# Reshaping a nanobody against a BIG2 domain-containing protein

We begin with a nanobody that has no well-defined way of sitting on its target, a BIG2 domain-containing protein. Everything here, structures and binding effects alike, is computed, and however believable it looks, none of it has been measured.

The target: MFTGSYGKLETNTATVTVNEKTVEVESVELDTITAEVKIGETIDLKATVKPDGATDKKLTWKSSDTELATVTQTGKVKGVSEGEVKITATSSNGKSAEATVTVSKPDTE

The starting nanobody: QVQLVESGGGLVQVGGSLRLSCVVSGSVSNIEDIGWYRQAPGKRREMVADINSNGRTYYAGSVKGRFTISRDNAKKTSYLQMNNVKPEDTGVYYCRLFDDDLYWGQGTQVTVSS

Backbone model:
């Protein structure tokens, strides 16, 4: 049974992690520009970053009024109180898309 | 691996009080919103109270003035104080951590008797 390296500790299998080039985000798109959610329920907003090869596709999600609706950093929106609120996804270089979400009461009895 | 454990349910007489607890455990990086929901027999699960990381609260109209939600961030715990309970408050009470993976507790039964 042989173990490990054969006398050559610096192997020619160097891990080449070369990130010489940044591909910038050109646009952010949402699957919808309007949506509705009931109080206590959730919906998902889907964002697409272009081009597909962009180096940093991370999005920051914000709600214009967290009293009305909150949003996670993957675009999941929870309705909190009746009203209209804007949900915005923004890339690290400032490209953004926005949806208007209407929060409505649960069914009345 | 996030877990939510509700406790404090039981039998309570109309006009009485109960305090429910929800303990969050496991690897969670940030606890933003904790909500309390209930499901009565034959009804949809509904949010009754919510508390965000800043301490701002929401209450359903049917419980406003009677229920109080709070949280203790150091203990990763939310409390639901139920006062002046009514028969319509009967149901299974769940806590929920609002996150991308949507964490629910297993629920605790509250039964209001006359």
């Amino acid at each position: 049974m042989f173990t490990g390296s054969y006398g050559k500790l610096e192997t020619n299998t160097a891990t080449v992690t070369v990130n010489e080039k940044t591909v910038e985000v050109e646009s952010v798109e949402l699957d919808t520009i309007t949506a509705e959610v009931k109080i206590g329920e959730t919906i998902d907003l889907k964002a697409t970053v272009k081009p597909d090869g962009a180096t940093d596709k991370k999005l920051t999600w914000k709600s214009s009024d967290t009293e009305l609706a909150t949003v996670t950093q993957t675009g999941k929106v929870k309705g909190v109180s009746e009203g209209e609120v804007k949900i915005t996804a923004t890339s690290s270089n400032g490209k953004s898309a926005e949806a208007t979400v209407t929060v409505s009461k649960p069914d009345t009895e | 691996q996030v877990q939510l454990v509700e406790s404090g349910g039981g039998l309570v007489q109309v006009g009485g009080s109960l305090r429910l607890s929800c303990v969050v455990s496991g690897s969670v990086s940030n606890i933003e919103d904790i909500g309390w929901y209930r499901q009565a027999p034959g009804k949809r699960r509904e949010m009754v109270a919510d508390i965000n990381s800043n301490g701002r609260t929401y209450y359903a109209g049917s419980v406003k003035g009677r229920f109080t939600i709070s949280r203790d961030n150091a203990k990763k715990t939310s409390y639901l104080q139920m006062n002046n309970v009514k028969p319509e408050d009967t149901g299974v009470y769940y806590c929920r951590l609002f996150d991308d993976d949507l964490y629910w507790g297993q629920g605790t039964q509250v039964t209001v008797s006359s």

Numbering runs sequentially along each chain, not by an antibody scheme. Every replacement is in the nanobody, and each variant is compared with the template, the best design so far.

## D to S at position 33, D to E at 99, D to F at 100

With one replacement in CDR1 and two in CDR3, this variant is predicted to bind more weakly. It sheds two negative charges, but neither design docks convincingly, so contacts offer no explanation.

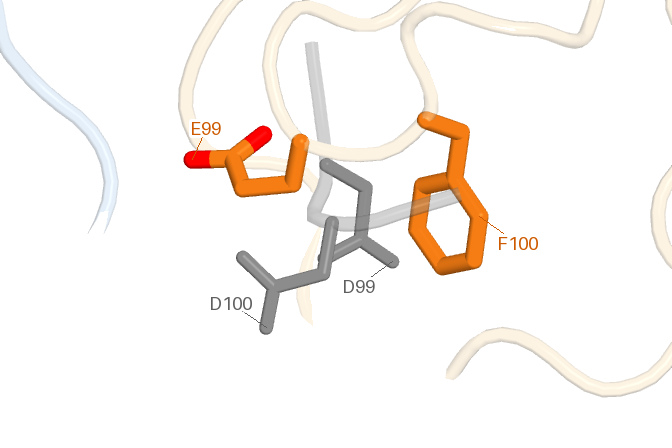
Positions 99 (D to E) and 100 (D to F), with the old binder overlaid on the new pose, old side chains gray and new ones orange; target residues, blue elsewhere, are too distant to draw. Only one of the repeated predictions is pictured each time, with dashes for its possible hydrogen bonds; a bond that most other predictions lack is treated as absent in the text.

## S to Y at position 53

Computed binding stays about level with this CDR2 replacement. The aromatic ring alone does not settle the nanobody into place, and we keep the starting template.

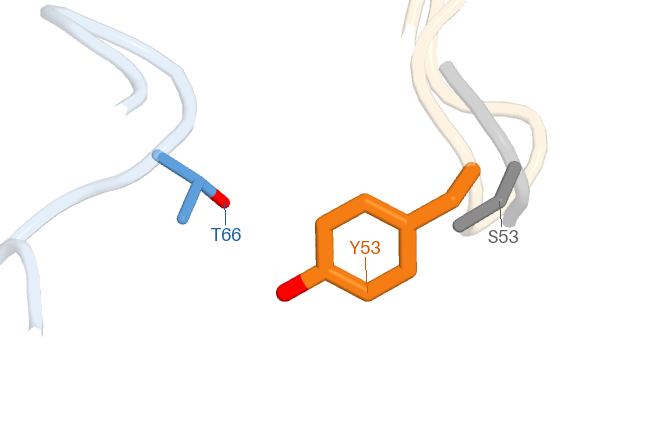
S to Y at position 53, with the target's T66.

## S to Y at position 53, R to K at 56, L to D at 102

This combination is predicted to bind far more tightly and becomes the template. A defined pose appears, with K56 in CDR2 forming a salt bridge to the target's E67. Y53 has no consistent contact, and D102 in CDR3 only grazes the target's T42. Since Y53 alone made little difference, at least one of the other replacements seems necessary.

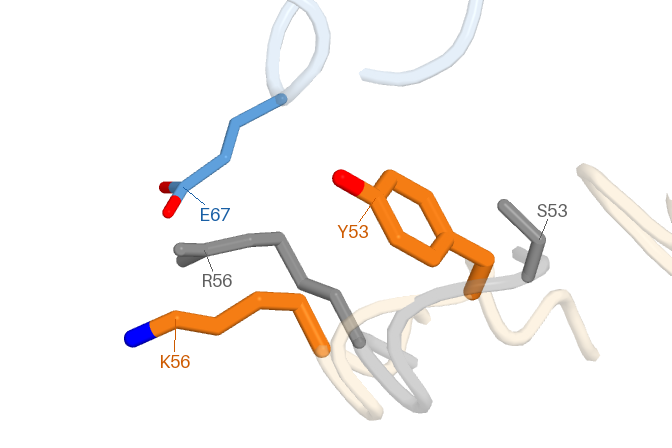
R to K at position 56 and S to Y at 53, with the target's E67.

## D to L at position 50

Here, in CDR2, the predicted effect is strongly negative. D50 forms a salt bridge with the target's K78, and with leucine the pose becomes uncertain. Presumably the lysine misses its charged partner.

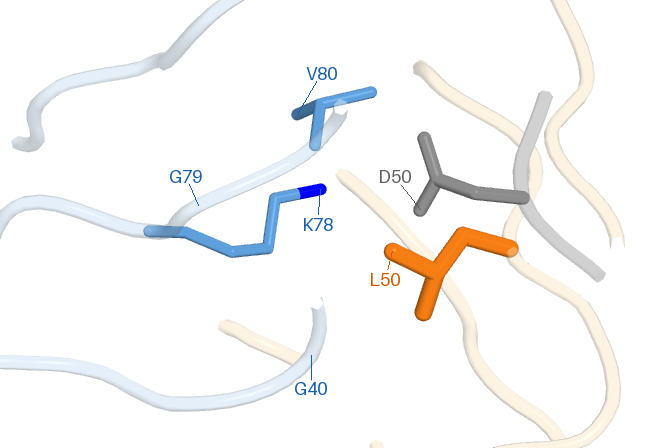
D to L at position 50, with the target's G40, K78, G79 and V80.

## D to P at position 100

Proline in CDR3 makes the nanobody much less likely to bind, by the model. D100 only brushes the target's T72, Q73 and T74, yet reliable docking disappears. Proline restricts the backbone and lacks an amide hydrogen, so loop shape may be the issue.

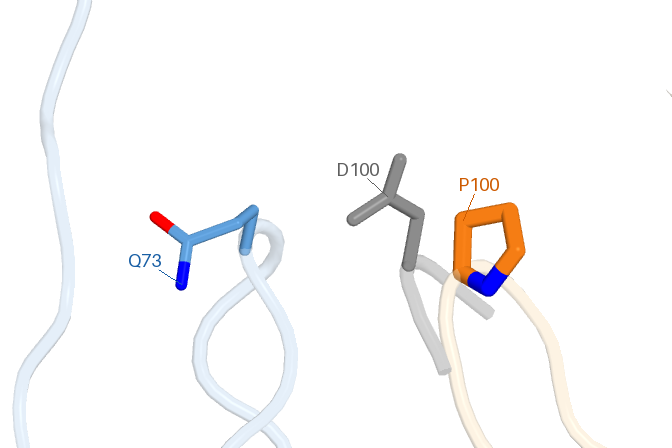
D to P at position 100, with the target's Q73.

## F to Y at position 98

Computed binding goes down sharply with this single added hydroxyl. F98 in CDR3 lies across two target strands, against T70, V71, T72, K76, V77 and K78. Tyrosine leaves no dependable pose, suggesting a snug site with little room for a polar tip.

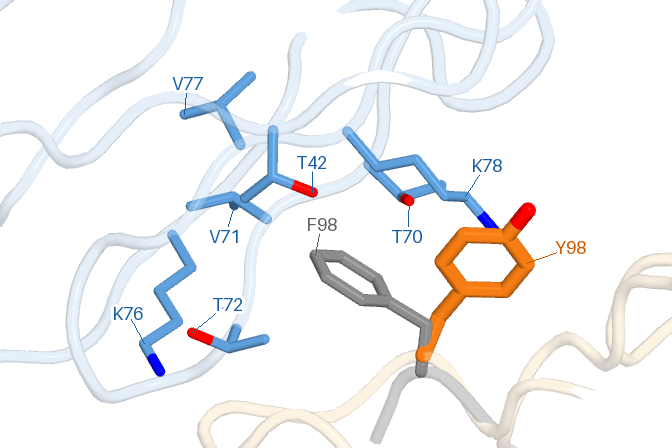
F to Y at position 98, overlaid on the earlier pose, with the target's T42, T70 to T72 and K76 to K78.

## Y to W at position 58

This CDR2 variant is expected to be a weaker binder. Y58 rests on the target's I39. Tryptophan keeps that contact, reaches V80, and hydrogen-bonds to the V80 backbone and S81, while the nanobody's D100 gains bonds to the target's T72 and T74. These added contacts do not explain the decline.

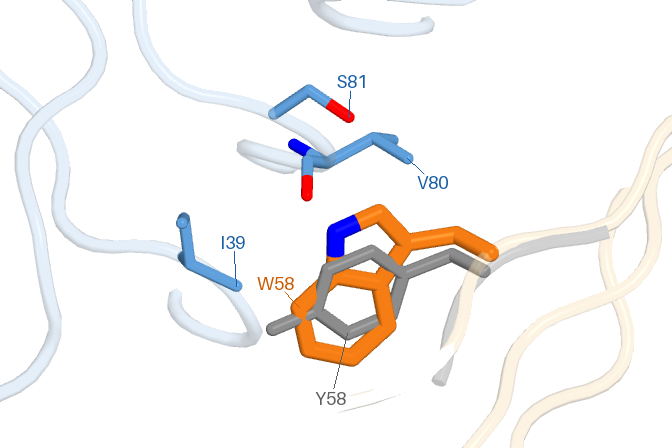
Y to W at position 58, with the target's I39, V80 and S81.

## Y to M at position 58, R to W at 96, F to S at 98

Together these are predicted to bind far more weakly, and the pose dissolves. We lose the Y58 ring on the target's I39, the hydrogen bonds from R96 to the target's G40 backbone and T42, and the broad packing of F98. Their shares of the damage cannot be separated.

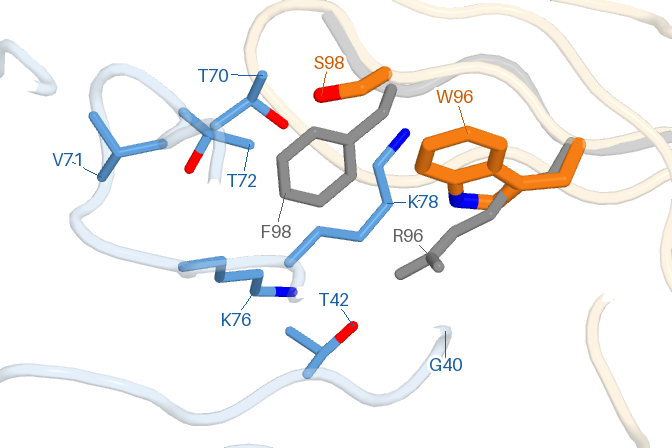
F to S at position 98 and R to W at 96, overlaid on the earlier pose, with the target's G40, T42, T70 to T72, K76 and K78.

## N to D at position 54

Computed binding goes up, and this CDR2 replacement joins the template. N54 has no lasting contact, whereas D54 hydrogen-bonds to the target's T66, plausibly because a carboxylate is a good acceptor. The nanobody's K56 also gains a bond to that threonine, and its D100 one to the target's T72.

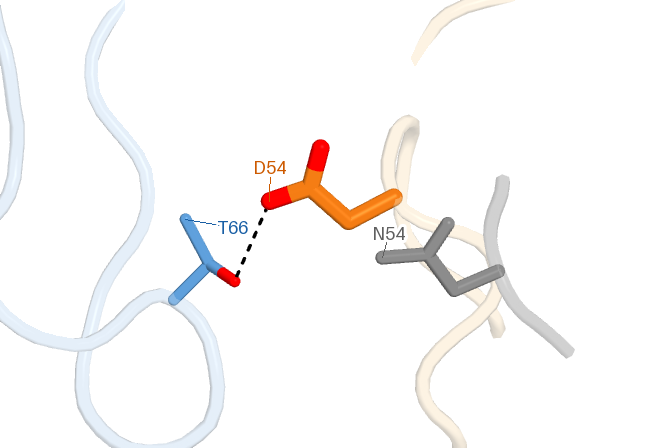
N to D at position 54, with the target's T66.

## R to Y at position 96

The predicted effect of this CDR3 replacement is roughly neutral, so R96 stays. Tyrosine gives up the bonds to the target's G40 and T42, and only skims T42, K76 and K78. New contacts may compensate: F98 meets the target's V71, and the target's K76 gains a hydrogen bond from the D99 backbone and a salt bridge with D102.

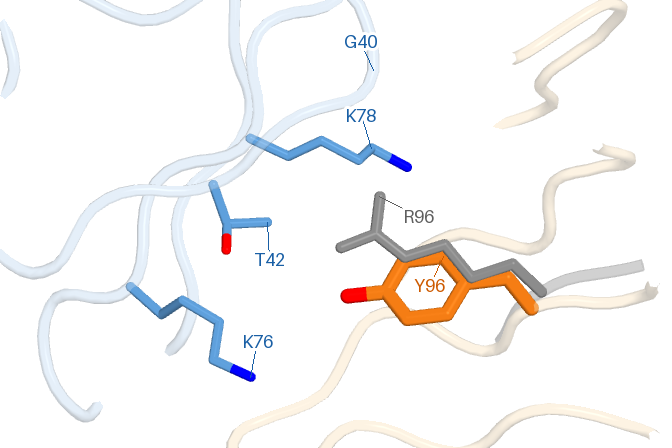
R to Y at position 96, with the target's G40, T42, K76 and K78.

## Y to W at position 58, D to Y at 100

By the model, this pair is far less likely to bind, and its placement is unresolved. In the template, Y58 covers the target's I39, V80 and S81, while D100 hydrogen-bonds to T72 and T74 and, through its backbone, to K76. W58 alone kept a pose on an earlier template, which casts suspicion on the bulky Y100 without isolating it.

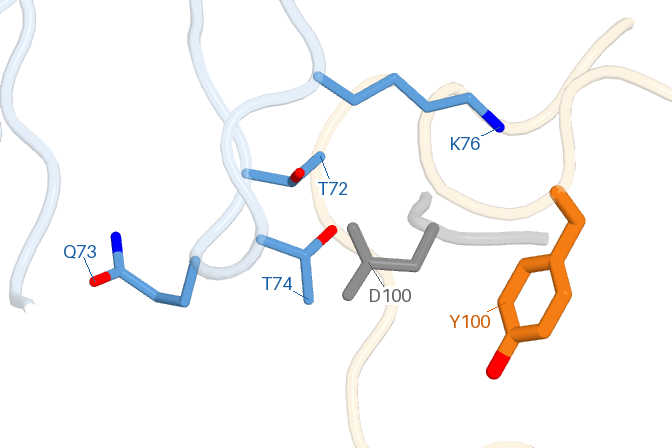
D to Y at position 100, overlaid on the earlier pose, with the target's T72, Q73, T74 and K76.

## I to L at position 31, D to T at 99

This variant is expected to be a stronger binder, and both replacements enter the template. Position 31 in CDR1 has no persistent contact either way, and position 99 in CDR3 still just grazes the target's T72 and K76. K56 even loses its bond to the target's T66. Contacts leave the gain unexplained.

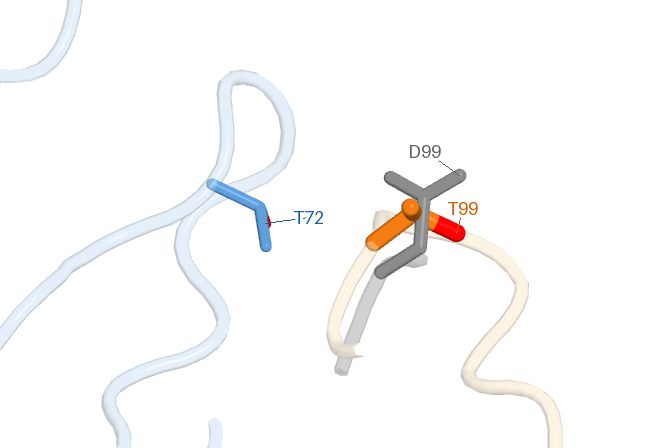
D to T at position 99, with the target's T72.

## N to L at position 52, D to S at 101

Computed binding goes down steeply. N52 in CDR2 hydrogen-bonds to the backbone of the target's T66, whereas leucine can only lean on T66 and T70. D54 loses its hold on T66 and Y53 leaves T70, although the framework's M47 picks up the target's I39. Position 101 makes no regular contact either way, so a loosened CDR2 is the likelier, though unproven, cause.

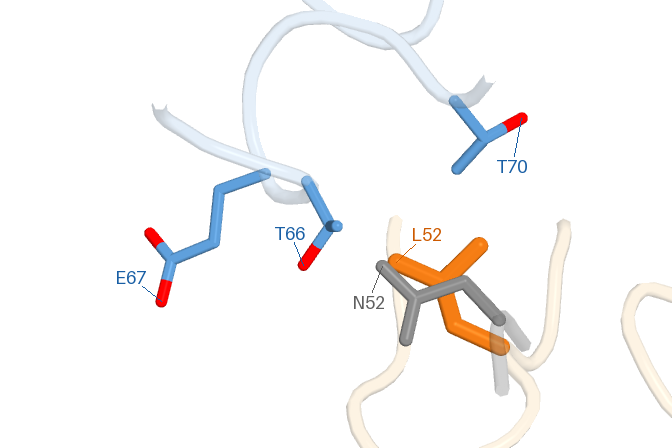
N to L at position 52, with the target's T66, E67 and T70.

## D to S at position 50

With serine, the nanobody is predicted to bind much more weakly. The salt bridge to the target's K78 becomes a plain hydrogen bond. Despite small gains elsewhere, Y53 and D54 stop packing against the target's T66, and R96 loses its bond to T42. Taken with the leucine variant, this suggests that the charge itself matters.

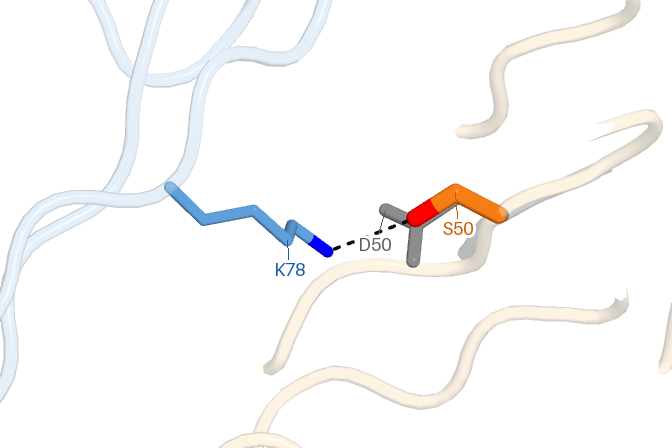
D to S at position 50, with the target's K78.

## D to N at position 33, Y to R at 58

The predicted effect is heavily negative, with no credible pose. D33 hydrogen-bonds to the target's T70 and offers K78 a second salt bridge, which asparagine cannot do. Arginine puts a charge where Y58 covers the target's hydrophobic I39 and V80. Either could be responsible.

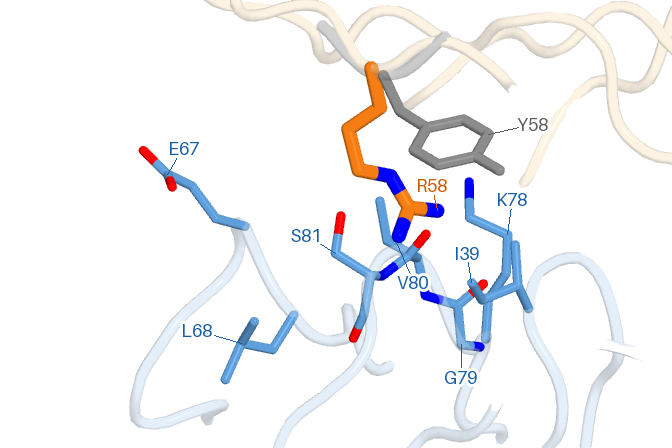
Y to R at position 58, overlaid on the earlier pose, with the target's I39, E67, L68 and K78 to S81.

## V to I at position 28, K to R at 56, D to L at 102

This variant is expected to be a much weaker binder. Position 28 in CDR1 remains without a stable contact. Where K56 rests against the target's E67, R56 adds a salt bridge and a bond to T66, and L102 presses on the target's K76, which D102 only brushes. However, N52 stops packing on the target's T70, and Y53 leaves T66 and T70. That slippage may matter, but no single replacement can be blamed.

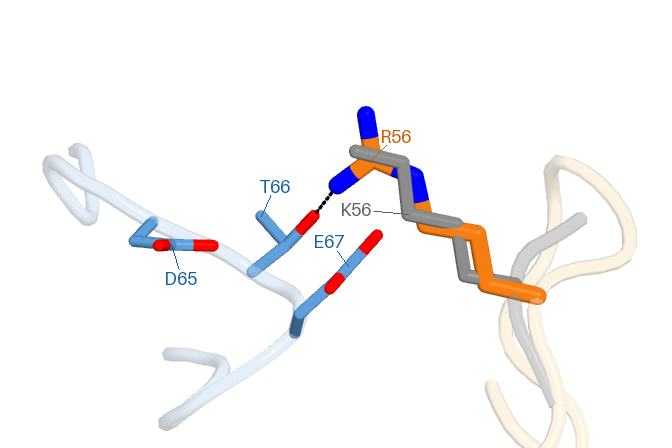
K to R at position 56, with the target's D65, T66 and E67.

## What this target wants

The best design carries L31, Y53, D54, K56, T99 and D102. It is predicted to bind far more tightly than the start, with moderate confidence in its interface.

Its sequence: QVQLVESGGGLVQVGGSLRLSCVVSGSVSNLEDIGWYRQAPGKRREMVADINYDGKTYYAGSVKGRFTISRDNAKKTSYLQMNNVKPEDTGVYYCRLFTDDDYWGQGTQVTVSS

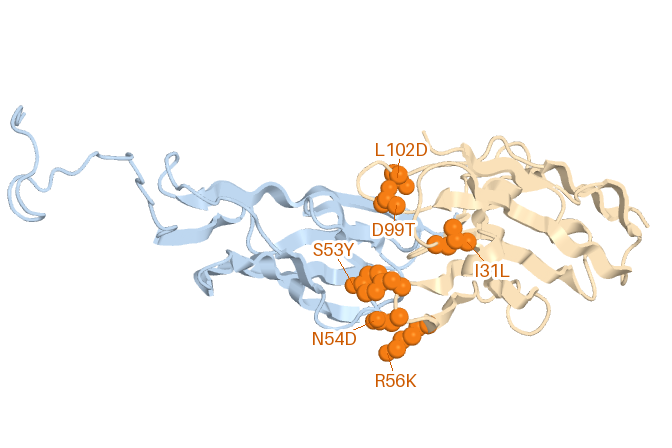
The final complex, target pale blue and nanobody pale orange, with side chains that differ from the start as orange spheres.

The predictions favor negative charge around the target's K78, supplied by D50 and D33, with the clearest evidence at position 50. They favor phenylalanine at 98 across the neighboring strands, and a small polar aspartate at 100, bonding to the target's T72 and T74.

Around the target's T66, E67 and T70, they favor hydrogen bonds from N52 and D54, with Y53 and K56 packed alongside. Y58 covers the target's I39 and V80, the framework's Y37 and M47 meet its G40, and position 96 tolerates arginine or tyrosine.

The predictions argue against a neutral residue at 50, a hydroxyl on the ring at 98, proline at 100 and tryptophan at 58. They also caution against chasing extra contacts, which here can accompany weaker computed binding.